# Reshaping a Helical Minibinder on a Bacterial Response Regulator, One Residue at a Time

The target was a bacterial response regulator, a member of a family of signalling proteins that are typically switched by phosphorylation. Its sequence, which may be one domain of the full protein, was:

Target: MPVGEEVAHAMAPRAAQELAGRRVLVVDDDIRNVFALTSALEAHGMEVLHAESGKEGIELLKRTAEIDLVLMDVMMPGLDGLDTMRIIRQLDGYQSLPIIAVTAKAMMGDRDKCLEAGATDYIAKPVNVDVLLATLWRTLPQEARLHG

The binder was a minibinder of 93 residues:

Starting design: SDAEEEERRQIREYREFFELVMELVEKLKREMRRYGVDVEADFVREAMEQFDRILEDAEKASTEAEFKKLGKKFYRVYARFYKRVMAEIRRAQ

Computed backbone of the complex, before any changes:
Amino acid sequence: MPVGEEVAHAMAPRAAQELAGRRVLVVDDDIRNVFALTSALEAHGMEVLHAESGKEGIELLKRTAEIDLVLMDVMMPGLDGLDTMRIIRQLDGYQSLPIIAVTAKAMMGDRDKCLEAGATDYIAKPVNVDVLLATLWRTLPQEARLHG
Amino acid sequence: SDAEEEERRQIREYREFFELVMELVEKLKREMRRYGVDVEADFVREAMEQFDRILEDAEKASTEAEFKKLGKKFYRVYARFYKRVMAEIRRAQ
């Protein structure tokens, strides 16, 4: 298991510096995944919030201002990640919120299902830290970067 | 059976996760020492006791559902400990 190799890649490329201060909601019921994602994201200065279910994720999203992006595990028990994304897209003010689906497979059909449900992009498991950070940078709004 | 093999694999991965977290806890204690923060402080002892209780429960557990619950507890203890350690190190600087 290559799990520890890139977890603490603190001095990632210049794009990682631009992630600092951003607030990410991680929706995943497996604490092992949450630990790995949180460790990588916090090493780059991001603030991480965590929900164990789609329902909890929606509630936290509604009551917490300024969440910049959601990482959504697709395969959760109960209200699954696809349904959760569909619900989020129906909420006023969240039509353009970046949502990155985290999925067990990268087969063509799975990508299309995620995008149809409202995902902005997707990442296949196991999550590679460099791919994660690059995807986050591409997905986050770039307004502040245009003035720097 | 395939289901039994998958459950055994999940349990093994939870045990590996606990081991990884405890390695990071030891690294945090080394960082505390580096910055002159008391590694014998009450919050450290309390966290270690909580980790120990969870690990003892893990020795008795036999299902993935049990390990999932223990994993949640373990992570909560770690996250609280990490936040407190960082605050203490910041205060010592």

Every structure described here was modelled, and every statement about binding is a computed prediction; nothing was measured.

The starting design laid two of its helices, the first and the third, against the target. Helix 1 reached Arg32 through Gln10, Glu13 and Tyr14, then set Phe17, Leu20, Val21 and Leu24 around the target's Phe35. Helix 3 placed Tyr75 among Ile31, Val34 and Phe35, with Tyr78 also touching Phe35. Around them were charged pairs: Lys68 with the target's Asp29, and Lys72 and Arg76 with its Glu52. The site was therefore a greasy patch with charges at hand.

Each mutant below was compared with the parent, meaning the best design up to that point.

## 1. Phe17→Tyr

The change was Phe17→Tyr, on helix 1, and the predicted affinity went up by a large margin. This mutant became the parent. Phe17 had rested against the target's Ile31, Arg32 and Phe35, and Tyr17 kept all three contacts. Elsewhere, the backbone of Gln10 gained a hydrogen bond to Arg32, Tyr75 gained one to Thr38, and Tyr82 came to lie against Glu42. Lys68 lost its packing against Asp29, and Arg76 its salt bridge with Glu52. A likely reason is that tyrosine kept the aromatic ring while adding a polar group that suits a partly charged surface.

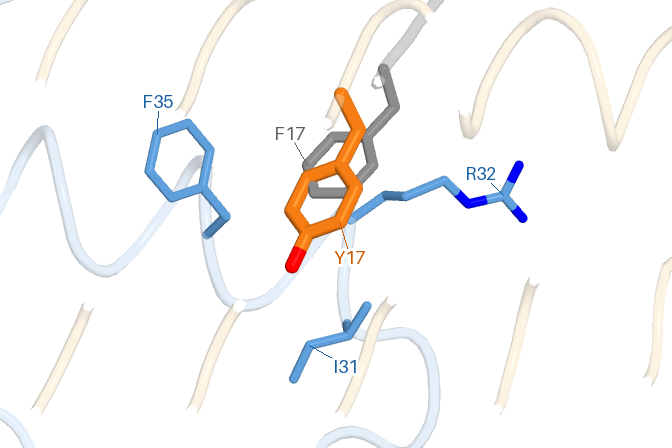
Phe17→Tyr in close-up, with the old side chain in gray, the new one in orange and the target's Ile31, Arg32 and Phe35 in blue. These views use one predicted model apiece and draw its polar contacts as dashes; the description keeps to bonds found in a majority of the models.

## 2. Tyr75→Ala

With Tyr75→Ala, on helix 3, the predicted association with the target seemed to deteriorate badly. The parent was kept. Tyr75 had touched Ile31, Val34, Phe35 and Thr38 of the target, with a hydrogen bond to Thr38. The model of the mutant was too uncertain to say what Ala75 touched. Alanine has neither ring nor hydroxyl, so it probably could not fill the space that tyrosine had occupied.

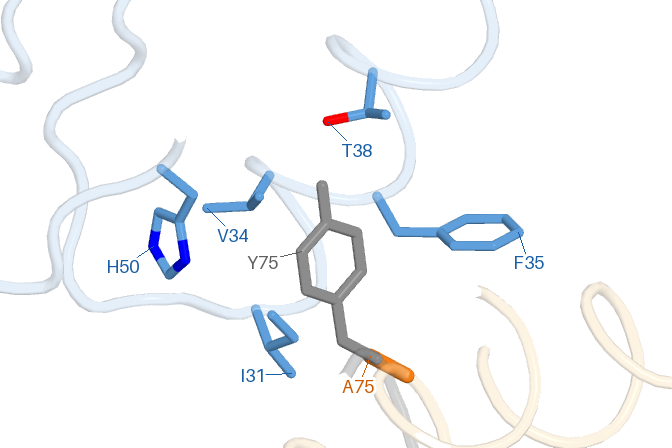
Tyr75→Ala, shown with the target's Ile31, Val34, Phe35, Thr38 and His50.

## 3. Tyr75→Gln

For Tyr75→Gln, at the same position, the predicted direction of binding was steeply downward. The parent stayed in place. Glutamine is polar and can form hydrogen bonds, but it has no aromatic ring. Again the modelled placement could not be trusted, so its contacts cannot be read. The inference is that polarity alone did not replace the tyrosine's broad contact with Ile31, Val34 and Phe35.

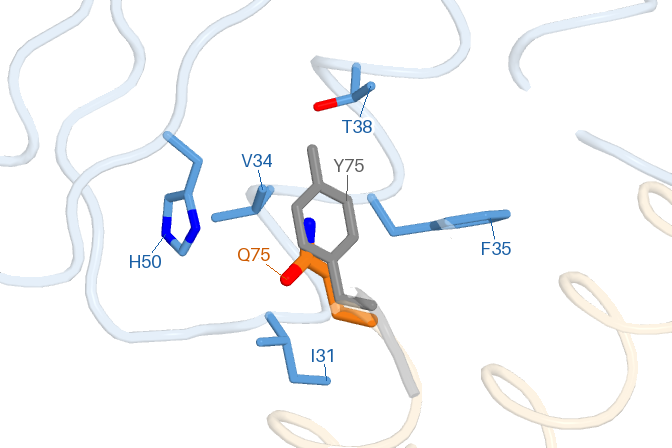
Tyr75→Gln, shown with the target's Ile31, Val34, Phe35, Thr38 and His50.

## 4. Glu13→Ser

The change was Glu13→Ser, on helix 1, and the predicted affinity went up, plainly though less dramatically than with Phe17→Tyr. This mutant became the new parent. Glu13 had formed a salt bridge with the target's Arg32; Ser13 made a hydrogen bond to Arg32 and lay against it. The backbone hydrogen bond from Gln10 to Arg32 disappeared. Giving up an opposite charge beside an arginine would not usually be expected to help, and the contacts do not explain why it did here.

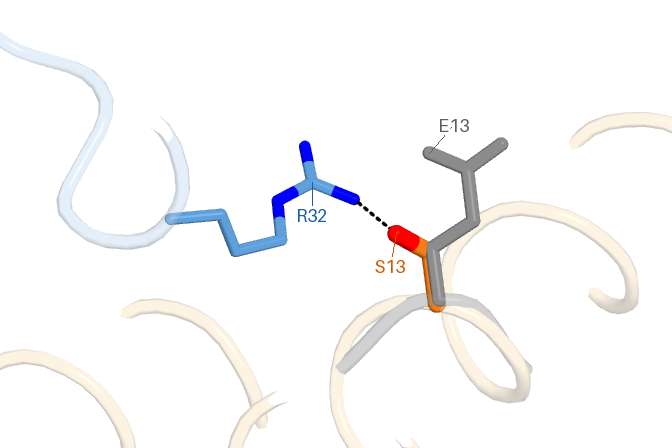
Glu13→Ser, shown with the target's Arg32.

## 5. Tyr14→Trp

With Tyr14→Trp, on helix 1, the predicted association seemed to deteriorate sharply. The parent was retained. Tyr14 had lain against the target's Arg32, and Trp14 touched both Arg32 and Ile31. Yet Ser13 lost its packing on Arg32, Tyr75 its contact with Thr38, and Tyr78 its hydrogen bond to Glu42. Tryptophan is bulkier, so it may have gained its own contact at its neighbors' expense.

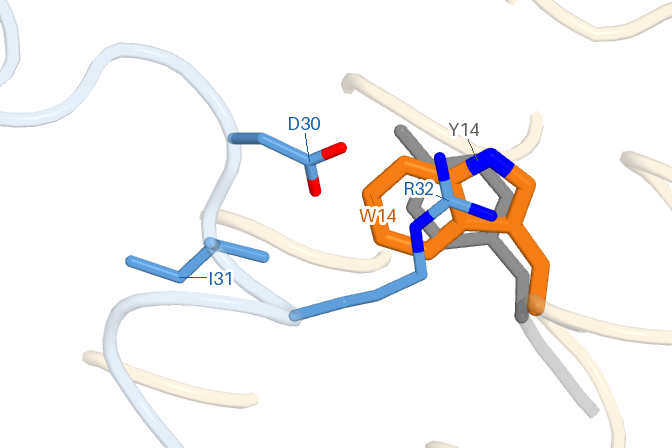
Tyr14→Trp, shown with the target's Asp30, Ile31 and Arg32.

## 6. Lys68→Asn

For Lys68→Asn, on helix 3, the predicted direction of binding was downward, a plain loss rather than a collapse. The parent did not change. Lys68 had sat at the edge of the interface, only just reaching the target's Asp29; Asn68 held no lasting contact with the target. Asparagine is shorter and uncharged, so the likely cost was a positive charge near an acidic residue.

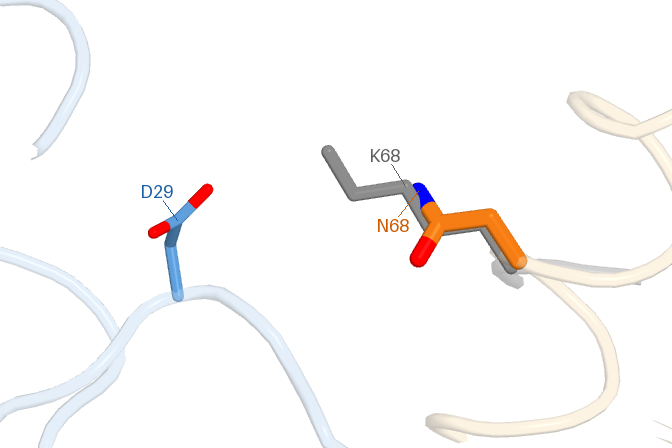
Lys68→Asn, shown with the target's Asp29.

## 7. Tyr75→His

The change was Tyr75→His, and the predicted affinity went down by a large margin. The parent was left as it was. His75 kept contact with the target's Ile31 but lost Val34, Phe35 and Thr38, including the hydrogen bond to Thr38. Leu20 gained contact with Phe35 and Lys68 with Asp29, while Tyr78 lost its hydrogen bond to Glu42 and Tyr82 its packing there. Histidine has a ring, but a smaller and more polar one, which probably covered too little of the greasy patch.

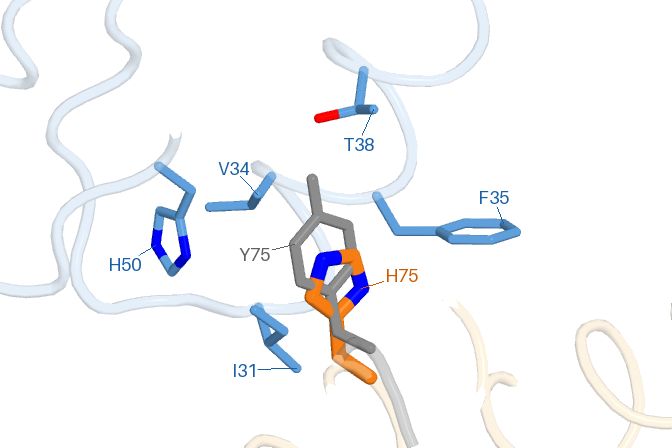
Tyr75→His, shown with the target's Ile31, Val34, Phe35, Thr38 and His50.

## 8. Ala79→Lys

With Ala79→Lys, on helix 3, the predicted association seemed to improve, by a plain margin. This mutant became the parent. Ala79 had made no lasting contact with the target. Lys79 formed a salt bridge with the target's Glu42, and its side chain made a hydrogen bond to the backbone of Val48. The likely reason is simple: a positive charge found an acidic partner where there had been no contact.

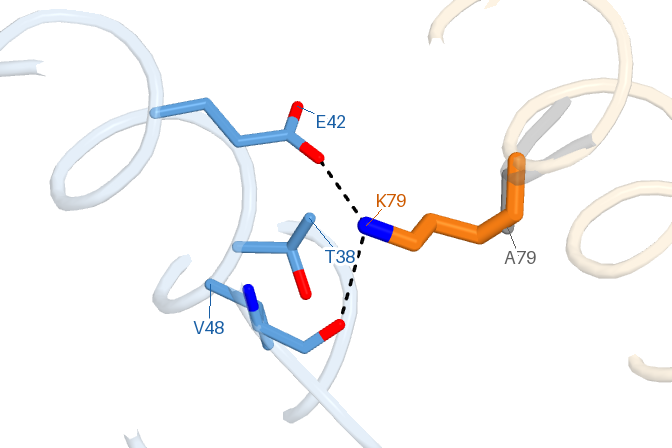
Ala79→Lys, shown with the target's Thr38, Glu42 and Val48.

## 9. Tyr14→Ala

For Tyr14→Ala, the predicted direction of binding was steeply downward. The parent held its place. Tyr14's packing on the target's Arg32 vanished, and Ala14 made no steady contact. The whole binder also moved in the model: Gln10 and Ser13 lost contacts with Arg32, Tyr78 lost its hydrogen bond to Glu42, and Tyr82 gained one to the backbone of Glu42. Alanine was probably too small to hold this part of helix 1 in place.

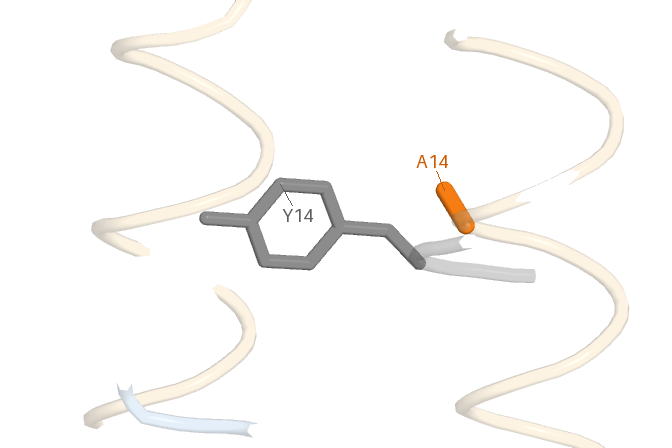
Tyr14→Ala, with the old binder laid onto the new pose and no target residue close enough to be drawn.

## 10. Leu24→His

The change was Leu24→His, on helix 1, and the predicted affinity stayed about level. The parent was kept. Leu24 had touched the target's Phe35 and Ser39; His24 kept Phe35 but not Ser39. Lys68 also lost its salt bridge with Asp29. The retained contact with Phe35 may be why so little changed.

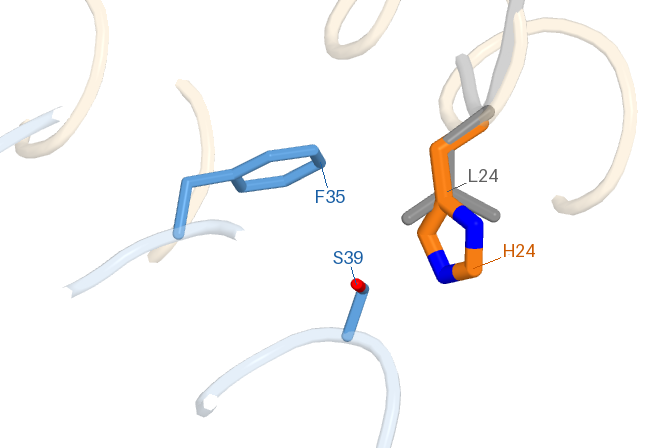
Leu24→His, shown with the target's Phe35 and Ser39.

## 11. Leu20→Asp

With Leu20→Asp, on helix 1, the predicted association seemed to hold steady. The parent stayed. Leu20 had only grazed the target's Phe35, and so did Asp20. Swapping a greasy side chain for a charged one probably mattered little because the residue sat at the margin.

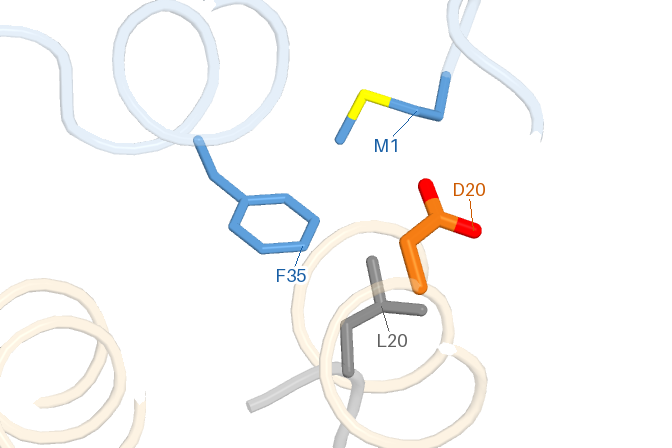
Leu20→Asp, shown with the target's Met1 and Phe35.

## 12. Leu20→Pro

For Leu20→Pro, the predicted direction of binding was steeply downward. The parent was unchanged. The light touch on the target's Phe35 was lost and the binder shifted. Ser13 lost its contacts with Arg32, Gln10 its hydrogen bond there, and Phe74 came to rest on Phe35. Proline disrupts helices, so the likely damage was to helix 1 itself rather than to one contact.

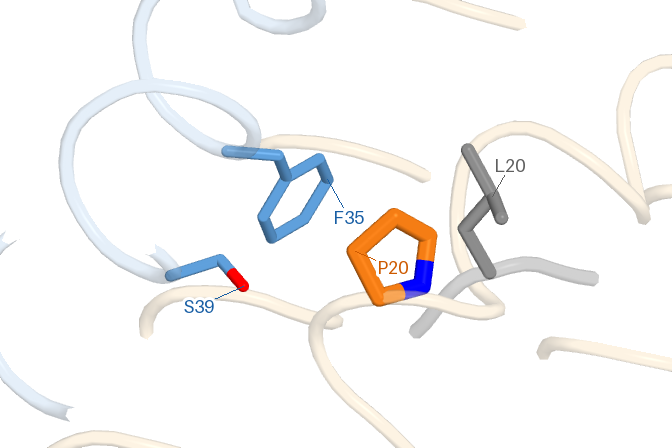
Leu20→Pro, shown with the target's Phe35 and Ser39.

## 13. Tyr17→Arg

The change was Tyr17→Arg, and the predicted affinity went down by a large margin. The parent remained. Tyr17 had covered the target's Ile31, Arg32 and Phe35, while the mutant's pose was too unsure to assign contacts to Arg17. The probable problem was a positive charge, in place of an aromatic ring, close to the target's own arginine.

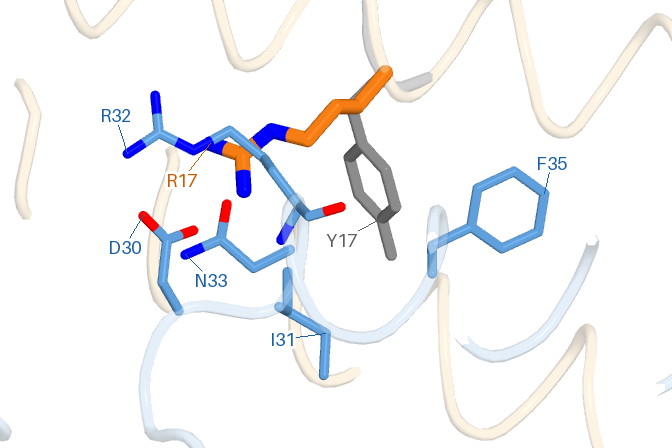
Tyr17→Arg, laid onto the earlier design's pose and shown with the target's Asp30, Ile31, Arg32, Asn33 and Phe35.

## 14. Leu24→Lys

With Leu24→Lys, the predicted association seemed to hold. The parent was not replaced. Lys24 still lay against the target's Phe35 and gained a salt bridge with Glu42, but contact with Ser39 was lost, as was Lys68's salt bridge with Asp29. One charged pair gained and another lost may roughly have balanced.

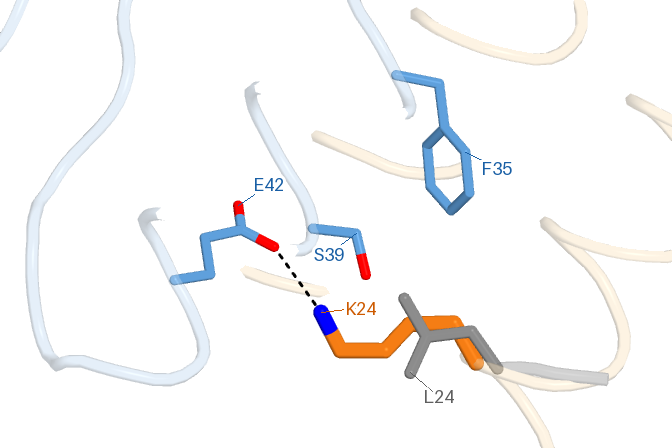
Leu24→Lys, shown with the target's Phe35, Ser39 and Glu42.

## 15. Tyr14→Glu

For Tyr14→Glu, the predicted direction of binding was steeply downward. The parent was kept. A negative charge might seem a good match for the target's Arg32, but the modelled pose was too doubtful to show whether they met. Presumably charge could not stand in for the tyrosine's ring.

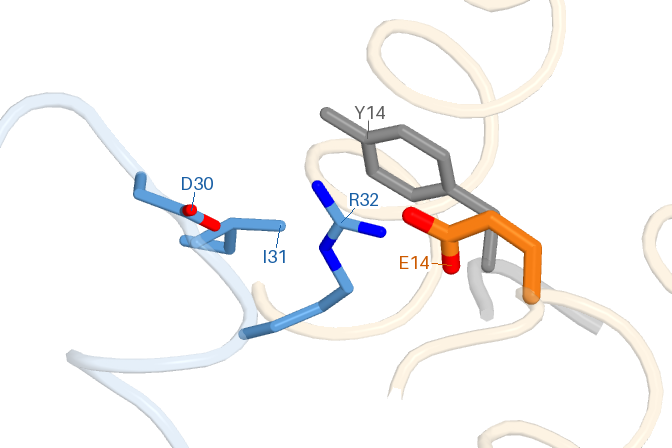
Tyr14→Glu, shown with the target's Asp30, Ile31 and Arg32.

## 16. Val21→Leu

The change was Val21→Leu, on helix 1, and the predicted affinity went down by a large margin. The parent stood. Leu21 still rested on the target's Phe35, as Val21 had, but Tyr78 lost its hydrogen bond to Glu42. Leucine is slightly larger, so crowding is possible, though the contacts hardly account for so large a drop.

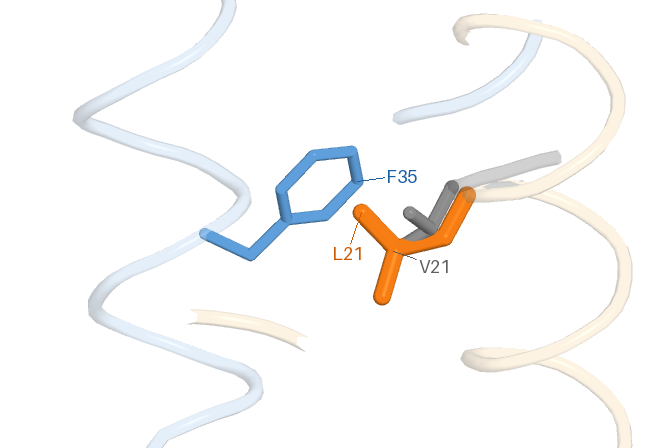
Val21→Leu, with the old binder laid onto the new pose and the target's Phe35 shown.

## The best design, and what this target wants

The best design carried Phe17→Tyr, Glu13→Ser and Ala79→Lys, and was predicted to bind far better than the starting design:

Final design: SDAEEEERRQIRSYREYFELVMELVEKLKREMRRYGVDVEADFVREAMEQFDRILEDAEKASTEAEFKKLGKKFYRVYKRFYKRVMAEIRRAQ

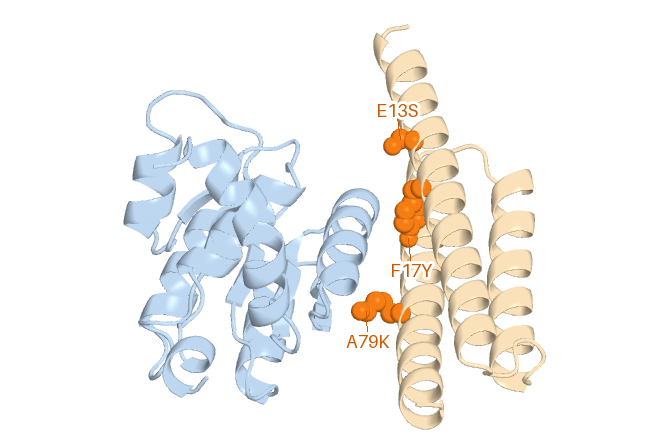
The whole final complex, with the target in pale blue, the binder in pale orange and the side chains that differ from the start as orange spheres.

The predictions favor a tightly fitted aromatic core. Position 75 carried much of the interface, and tyrosine was the only residue tried there that kept its place among Ile31, Val34, Phe35 and Thr38; alanine, glutamine and histidine all fared far worse. Position 14 also favored tyrosine, against Arg32: tryptophan, alanine and glutamate each brought a large predicted loss. At position 17, tyrosine surpassed phenylalanine, and arginine did badly.

Around that core, positive charges suited the target's acidic residues. Lysine at 79, facing Glu42, was predicted to help, and lysine at 68, near Asp29, was preferred to asparagine. The latter pairing looks modest, since it was lost in both mutants at position 24 with little net effect. Beside Arg32, serine at 13 was favored over glutamate, for reasons the contacts leave open.

Position 24 tolerated histidine and lysine, and position 20 accepted aspartate but not proline. Position 21 favored valine over the slightly larger leucine. The predictions therefore advise against shrinking or replacing the tyrosines at 14 and 75, placing a positive charge at 17, putting proline in helix 1 at position 20, or assuming that a bigger side chain will fit better.